# Changes to a minibinder against a NifU domain protein

The target is the NIF system FeS cluster assembly NifU C-terminal domain-containing protein from Chloroflexota.

Target sequence: MGDQAPQFSTEEQIRALIEQLSAYIETYHGGSVDFVAFDGKVVQVRLGGACLGCPLSPVTLKGWVEGTVRQFFPDVTVEAVEVAPGGASL

Starting binder sequence: SALLKRRAKVALIAAQMIAQKLRKDYPKIAKHLPRIVRLLLKGKKGMAEAEALMREISPEMPELGKKDPNLGPLAVNTMQSAAQVGAAMHN

The predicted pose of the binder on its target:
Amino acid sequence: MGDQAPQFSTEEQIRALIEQLSAYIETYHGGSVDFVAFDGKVVQVRLGGACLGCPLSPVTLKGWVEGTVRQFFPDVTVEAVEVAPGGASL
Amino acid sequence: SALLKRRAKVALIAAQMIAQKLRKDYPKIAKHLPRIVRLLLKGKKGMAEAEALMREISPEMPELGKKDPNLGPLAVNTMQSAAQVGAAMHN
Repeated sequence: MGDQAPQFSTEEQIRALIEQLSAYIETYHGGSVDFVAFDGKVVQVRLGGACLGCPLSPVTLKGWVEGTVRQFFPDVTVEAVEVAPGGASL
Repeated sequence: SALLKRRAKVALIAAQMIAQKLRKDYPKIAKHLPRIVRLLLKGKKGMAEAEALMREISPEMPELGKKDPNLGPLAVNTMQSAAQVGAAMHN
């Protein structure tokens, strides 16, 4: 009854949410959100594309991604790691 | 292609998660969304049945969009992603 396990692990589900959200963001905003890691409580993501070129976008985008993930996993938080393509820029 | 197969899997996982979350408040979306996504992933072969089921959820979709700025867009884009993948794989 209540002992039926989910078909996918928590990490797999979080990755799917991130990838689905990234597809939306790529289409409508020109940016990206990539899954980096999950330690059981914190999801690390990488923001890319137009998200890096607009300072007002990264905070809003992270908040929207976190809000969506927390709909399913209320105890999870999302943190952005700042790794630009090709190097050490912020 | 490996990319299209990955996108198909992602859409299916997301549809199942959304349906489970919406079972209480949006029963028509919850009932049909996973099957809509599976049908859209078939391209032209699934389109007629997908459209019929999309009409079944149509009354609830505007309310979800108004009340949930996270799940509303996620549900719409999950169907859009499935349609794009299905067209690319099969049409």

All structures and binding outcomes here are computed predictions, with no laboratory measurements behind them.

## Mutant 1: Q80M and S81T

Problem: How do Q80M and S81T, both in binder helix 4, affect the starting design?

Solution: The mutant ranks lower, so the start remains the running best. T81 keeps serine's hydrogen bond to target Q20, but M80 only grazes target Y28, to which glutamine makes a hydrogen bond. Either that lost bond or threonine's poorer fit to a helix could contribute.

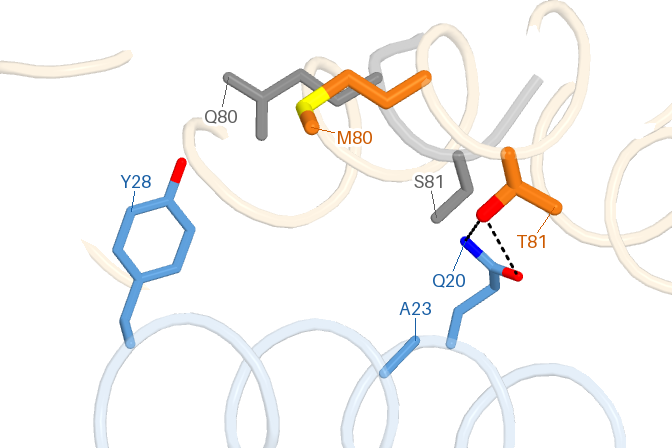
Binder changes S81T and Q80M, with old side chains gray, new ones orange, and target Q20, A23 and Y28 blue. Here and below, any dashes link polar atoms that lie close in one sampled model; the discussion ignores those that don't recur across predictions.

## Mutant 2: K21L and D68N

Problem: What follows from K21L in binder helix 1 and D68N in a binder loop?

Solution: There is a large predicted gain, and both changes carry forward. L21 still lies against target Q71 and F72, without lysine's hydrogen bond to the Q71 backbone. Neutral N68 hydrogen-bonds to target Q71, which aspartate hardly reaches. Binder N70 settles against target G67 and Q71, while binder P69 loses its backbone bond to target W64. A closer fit around target Q71 may help, though neither change is tested alone.

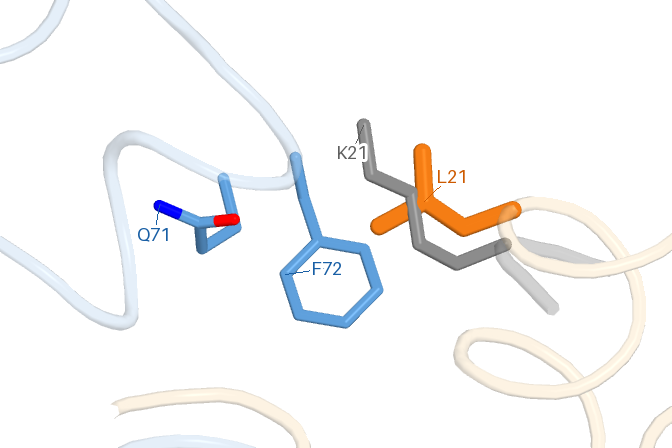
Binder change K21L beside target Q71 and F72.

## Mutant 3: V10E, L21K and N70H

Problem: How does the binder fare with V10E and L21K in helix 1 and N70H in helix 4?

Solution: It ranks higher and becomes the running best. The restored K21 bonds to the backbone of target Q71 again. H70 keeps asparagine's packing but lacks its hydrogen bond to target T68. E10 makes a backbone hydrogen bond with target Q20, despite sitting near the like charge of target E19. Binder R7 takes over from R6 in a salt bridge to that glutamate, perhaps easing the repulsion.

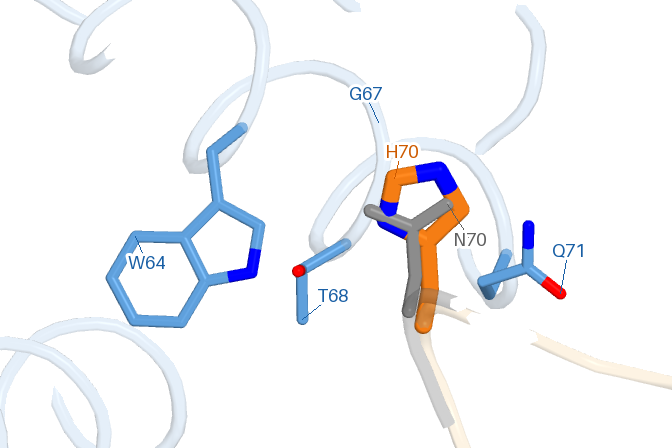
Binder change N70H with target W64, G67, T68 and Q71.

## Mutant 4: E10Y and H70D

Problem: What do E10Y in binder helix 1 and H70D in helix 4 do?

Solution: They rank about level with the running best and are not kept. Y10 removes the like-charge pairing and hydrogen-bonds to target R15, while D70 adds a hydrogen bond to target Q71. Binder R6 and R7 gain salt bridges to target E19 and E26, respectively. These attractive contacts leave the tie unexplained.

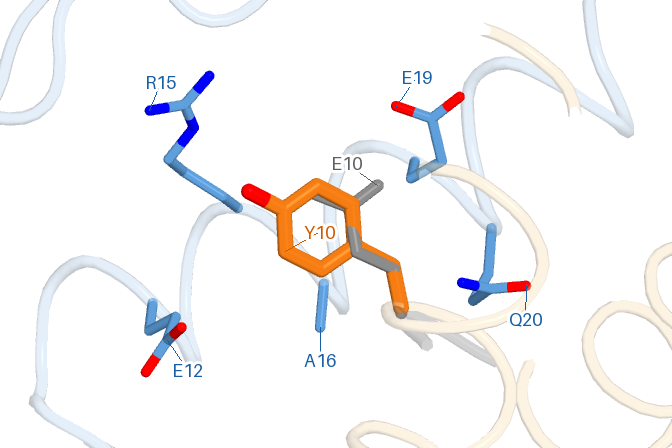
Binder change E10Y with target R15, A16, E19 and Q20.

## Mutant 5: M17Y and N77E

Problem: What happens with M17Y in binder helix 1 and N77E in helix 4?

Solution: The mutant is expected to be a far weaker binder and is dropped. It has no reliable modelled position on the target, so its contacts are unknown. In the running best, M17 nestles among target Q13, L17, F72 and F73, and N77 rests against target Y24. A rigid tyrosine may not fit where flexible methionine does, or glutamate's charge may be costly beside the aromatic ring.

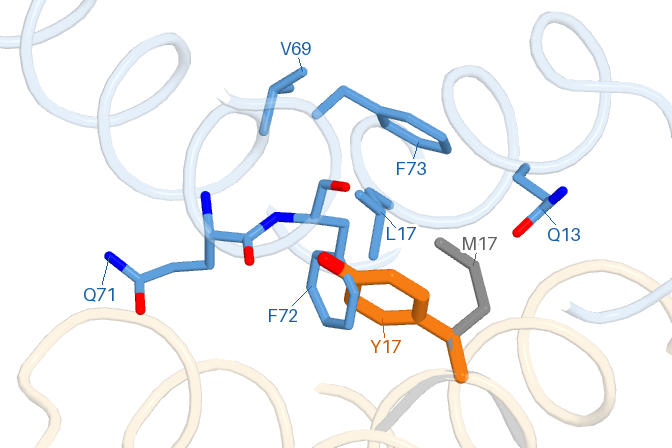
Binder change M17Y laid onto the earlier design's pose, with target Q13, L17, F72 and F73.

## Mutant 6: A11Q and Q16M

Problem: Where do A11Q and Q16M, both in binder helix 1, leave the design?

Solution: It ranks far lower, and neither change is kept. Faint contacts become closer packing, Q11 with target Q20 and M16 with target F8. However, binder K9 loses its salt bridge to target E12, and binder S81 its hydrogen bond to target Q20. The new packing may displace more useful polar contacts.

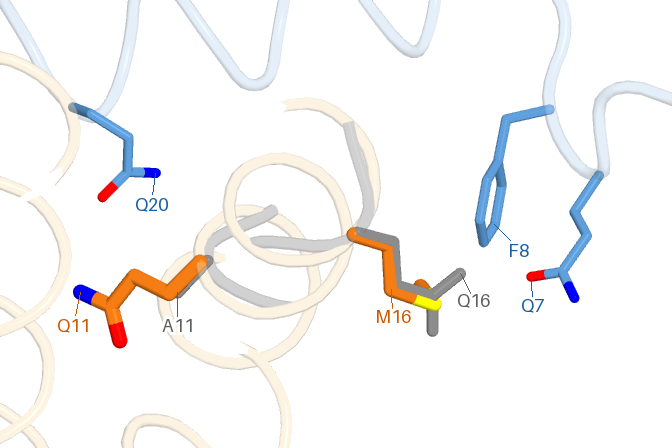
Binder changes Q16M and A11Q with target Q7, F8 and Q20.

## Mutant 7: Q16F and L74M

Problem: What is the effect of Q16F in binder helix 1 and L74M in helix 4?

Solution: The pair underperforms in silico and is set aside. F16 reaches target A5 and P6. M74 keeps leucine's contacts with target L17, Q20 and T68 but trades F72 for L21, and binder Q80 loses its bond to target Y28. Branched leucine may suit this largely nonpolar patch better, although F16 could also be responsible.

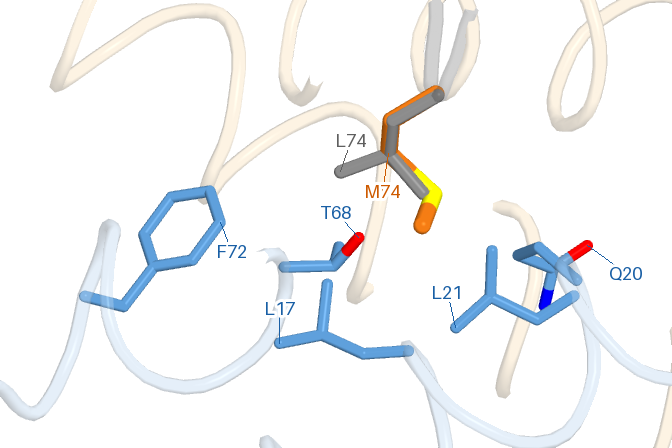
Binder change L74M among target L17, Q20, L21, T68 and F72.

## Mutant 8: R7K and N77M

Problem: Do R7K in binder helix 1 and N77M in helix 4 alter the ranking?

Solution: It hardly moves, and the running best stays. K7 preserves the positive charge and the salt bridge to target E19. M77 extends beyond target Y24 to L21 and W64. Losses may offset this: binder L74 parts from target L17 and Q20, and binder Q80 no longer bonds to target Y28.

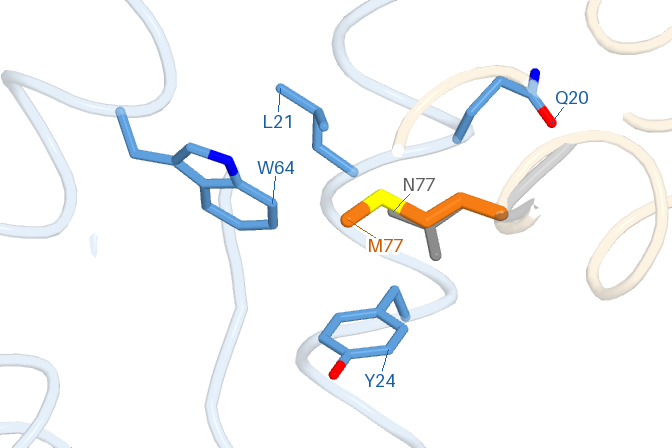
Binder change N77M with target Q20, L21, Y24 and W64.

## Mutant 9: N77G and S81R

Problem: What comes of N77G and S81R, a turn apart in binder helix 4?

Solution: The mutant is expected to be a stronger binder and becomes the running best. R81 exchanges serine's bond to target Q20 for salt bridges to target E19 and E26, a hydrogen bond to the E19 backbone and contact with A23. G77 only brushes the target, while binder P73 now meets target Y24 and W64. Arginine plausibly complements the acidic patch, and glycine may let the helix settle closer.

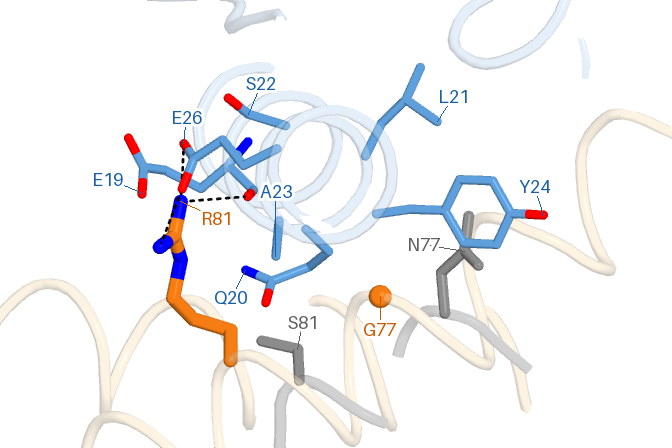
Binder changes S81R and N77G with target E19, Q20, A23, Y24 and E26.

## Mutant 10: E10Y and L74W

Problem: How do E10Y in binder helix 1 and L74W in helix 4 fare together?

Solution: They bring a large predicted loss and are discarded. Y10 lies against target E19, and W74 adds contact with target V69 and a hydrogen bond to the target L17 backbone. Yet binder N68 loses its bond to target Q71, and binder R81 its salt bridge to target E19. Since E10Y is tolerated in mutant 4, tryptophan's bulk is the likelier cause.

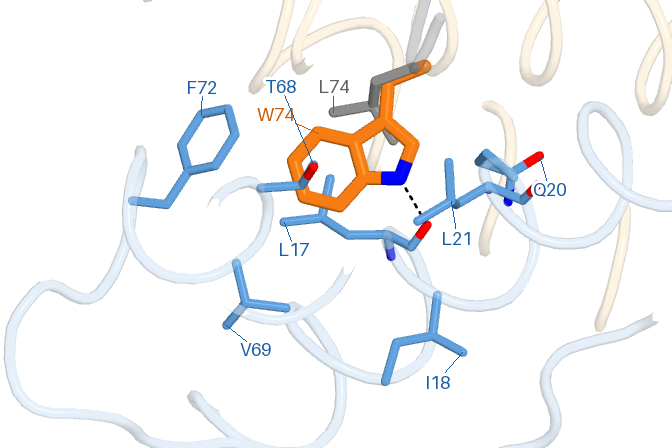
Binder change L74W among target L17, L21, T68, V69 and F72.

## Mutant 11: R23Q, H70D and Q80L

Problem: What results from R23Q in binder helix 1 with H70D and Q80L in helix 4?

Solution: Predicted binding is about the same, and nothing carries forward. Neither residue at binder position 23 steadily touches the target. D70 again hydrogen-bonds to target Q71, while L80 stays against target T27 but cannot bond to Y28. That bond appears dispensable, or at least replaceable.

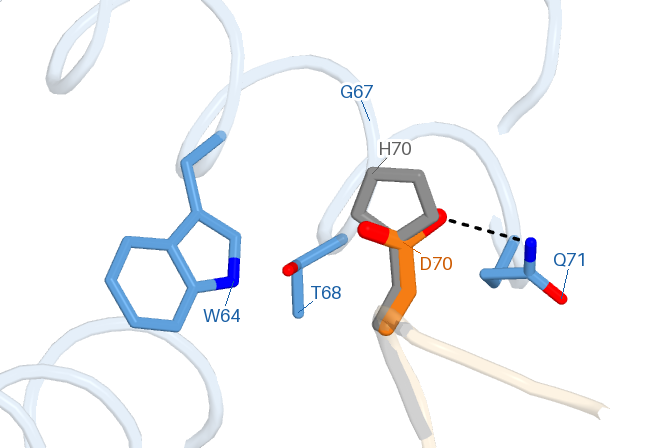
Binder change H70D with target G67, T68 and Q71.

## Mutant 12: A11T and L71F

Problem: How does the binder respond to A11T in helix 1 and L71F in helix 4?

Solution: It roughly ties with the running best, which stays. T11 skims target Q20 as alanine does, and F71 covers target Q71 and F72 as leucine does, so either nonpolar side chain seems to serve there. New hydrogen bonding from binder H70 to target T68 may balance the bonds lost by binder N68 and R81.

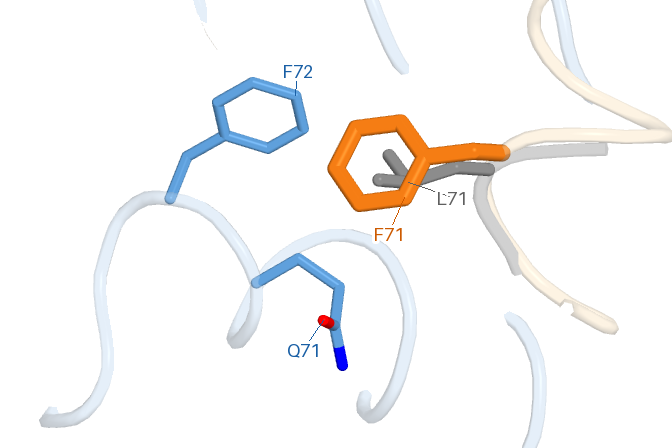
Binder change L71F beside target Q71 and F72.

## Mutant 13: R6M and R81M

Problem: What happens with R6M in binder helix 1 and R81M in helix 4?

Solution: There is no clear predicted gain or loss, and neither is kept. M6 removes a positive charge near target R15. M81 gives up arginine's salt bridges but lies along target E19, Q20 and A23. Reduced repulsion and new packing may compensate for the lost charge pairing.

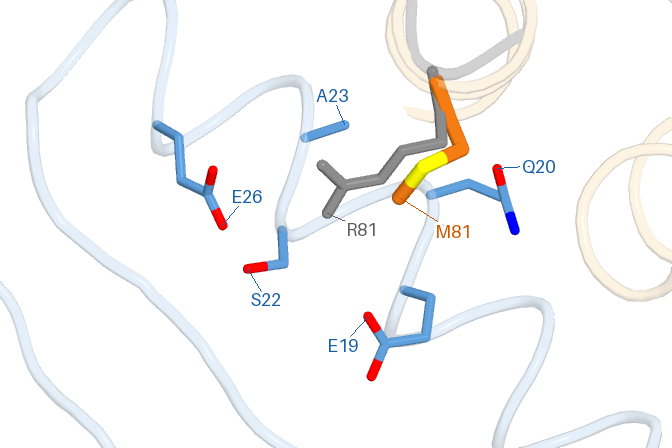
Binder change R81M with target E19, Q20, A23 and E26.

## Mutant 14: E10W, A11W and G77L

Problem: Where does the binder rank with E10W and A11W in helix 1 and G77L in helix 4?

Solution: It ranks far lower, so the running best stands. W10 spreads over target R15, A16 and E19 without the backbone bond to Q20, while W11 hydrogen-bonds to that glutamine. L77 meets target Y24, but binder P73 leaves target Y24 and W64. The combined bulk may hold the helices away from the target.

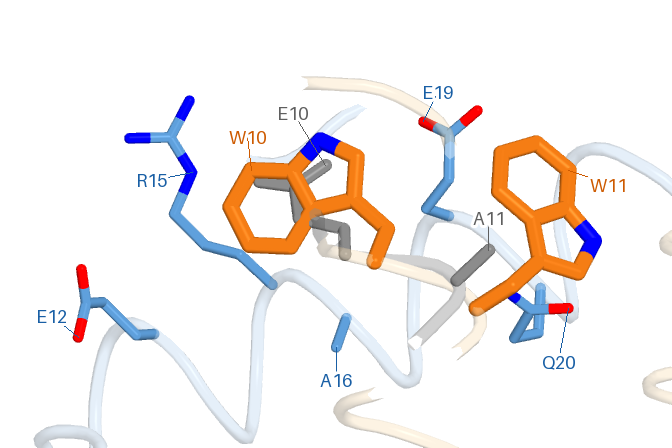
Binder changes E10W and A11W with target R15, A16, E19 and Q20.

## Mutant 15: P59G and G77M

Problem: What do P59G in binder helix 3 and G77M in helix 4 produce?

Solution: The result is a predicted loss, and both are dropped. M77 presses against target A23 and Y24, while binder V76 loses target Y24 and binder Q80 loses target T27 and Y28. Methionine, tolerated in place of asparagine in mutant 8, may fill space that glycine frees. Binder position 59 has no lasting target contact, but a flexible glycine there could affect the fold.

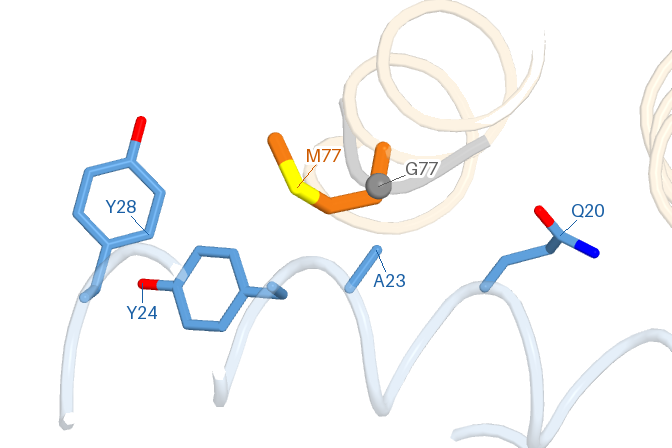
Binder change G77M with target A23, Y24 and Y28.

## Mutant 16: N68Q and V76Y

Problem: How do N68Q in the binder loop and V76Y in helix 4 compare with the running best?

Solution: They perform about equally in silico and are not adopted. The longer Q68 lacks asparagine's hydrogen bond to target Q71, but binder H70 forms one, possibly standing in. Y76 rests against target Y24 just as valine does.

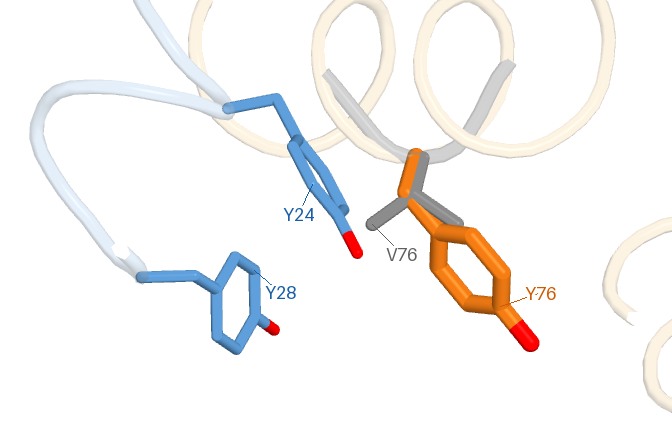
Binder change V76Y beside target Y24 and Y28.

## Mutant 17: I13L and H70L

Problem: What follows from I13L in binder helix 1 and H70L in helix 4?

Solution: The ranking is essentially unchanged, and the running best stays. L13 touches target F8, Q13 and A16 like its isomer isoleucine. L70 loses target T68 but keeps G67 and Q71, suggesting that histidine's polar ring is not required.

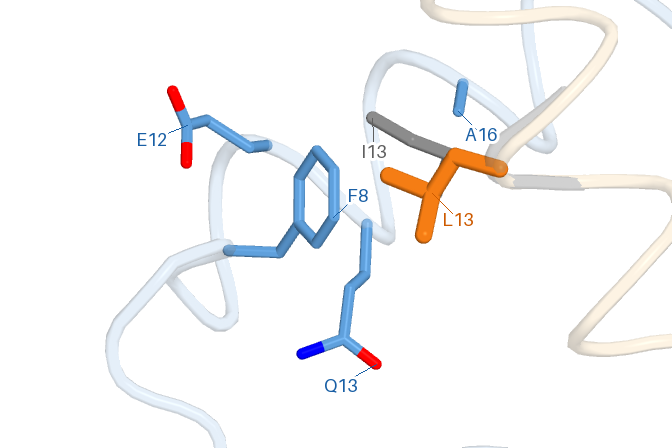
Binder change I13L with target F8, Q13 and A16.

## Mutant 18: R7N, A14Y and H70Q

Problem: What is the effect of R7N and A14Y in binder helix 1 with H70Q in helix 4?

Solution: The mutant greatly underperforms in silico and is discarded. Neutral N7 loses the salt bridge to target E19. Y14 reaches target L17 in place of A16, and binder E10 loses its backbone bond to target Q20. Q70 hydrogen-bonds to target T68 and Q71 but packs less widely. Because binder position 70 tolerates varied residues, crowding at 14 or the lost charge at 7 seems the likelier cause.

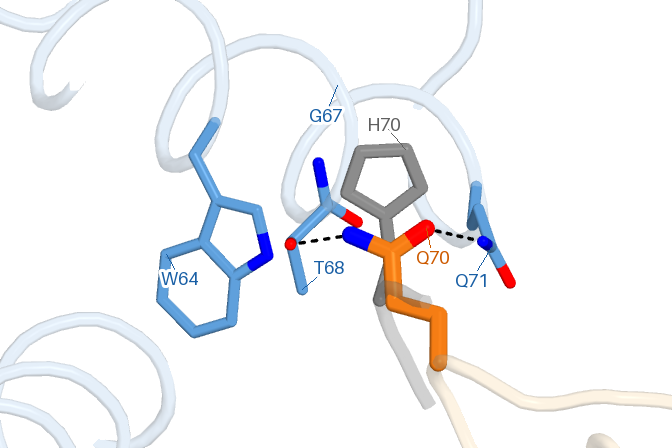
Binder change H70Q with target G67, T68 and Q71.

## The overall best design

Mutant 9 is the overall best and is expected to be a far stronger binder than the start. It carries V10E, D68N, N70H, N77G and S81R.

Final binder sequence: SALLKRRAKEALIAAQMIAQKLRKDYPKIAKHLPRIVRLLLKGKKGMAEAEALMREISPEMPELGKKNPHLGPLAVGTMQRAAQVGAAMHN

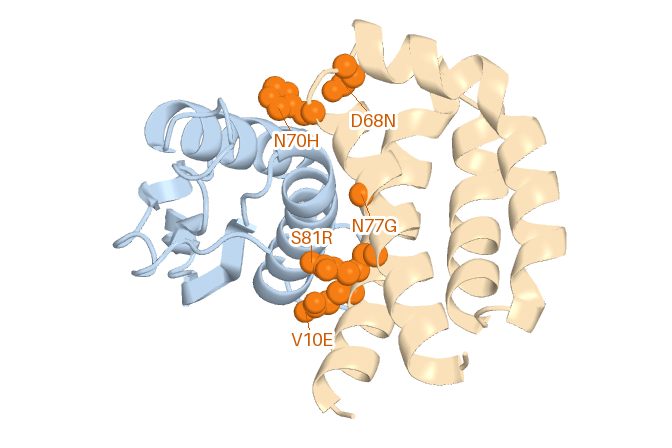
The whole final complex, with the target pale blue, the binder pale orange and side chains that differ from the start as orange spheres.

## What this target wants from a binder

The predictions favor a nonpolar core of medium-sized side chains on binder helices 1 and 4. Binder I13, M17, L71 and L74 together cover target F8, L17, L21, F72 and F73. Leucine appears acceptable at binder position 13 and phenylalanine at 71, while M17 and L74 seem best retained. Every mutant combines changes, so these preferences are inferences.

Around that core, the predictions favor hydrogen bonds to target Q71, as from binder K21 and N68, and positive charges facing target E12, E19 and E26, as from binder R7, K9 and R81. Lysine can serve at binder position 7, methionine is tolerated at 81 alongside R6M, and position 70 is permissive.

Small residues are favored where the helices approach the target: alanine at binder positions 11 and 14, with threonine tolerated at 11, and glycine at 77 alongside R81. The predictions argue against aromatic bulk at binder positions 11, 14, 17 and 74, and against new contacts that dislodge established ones nearby.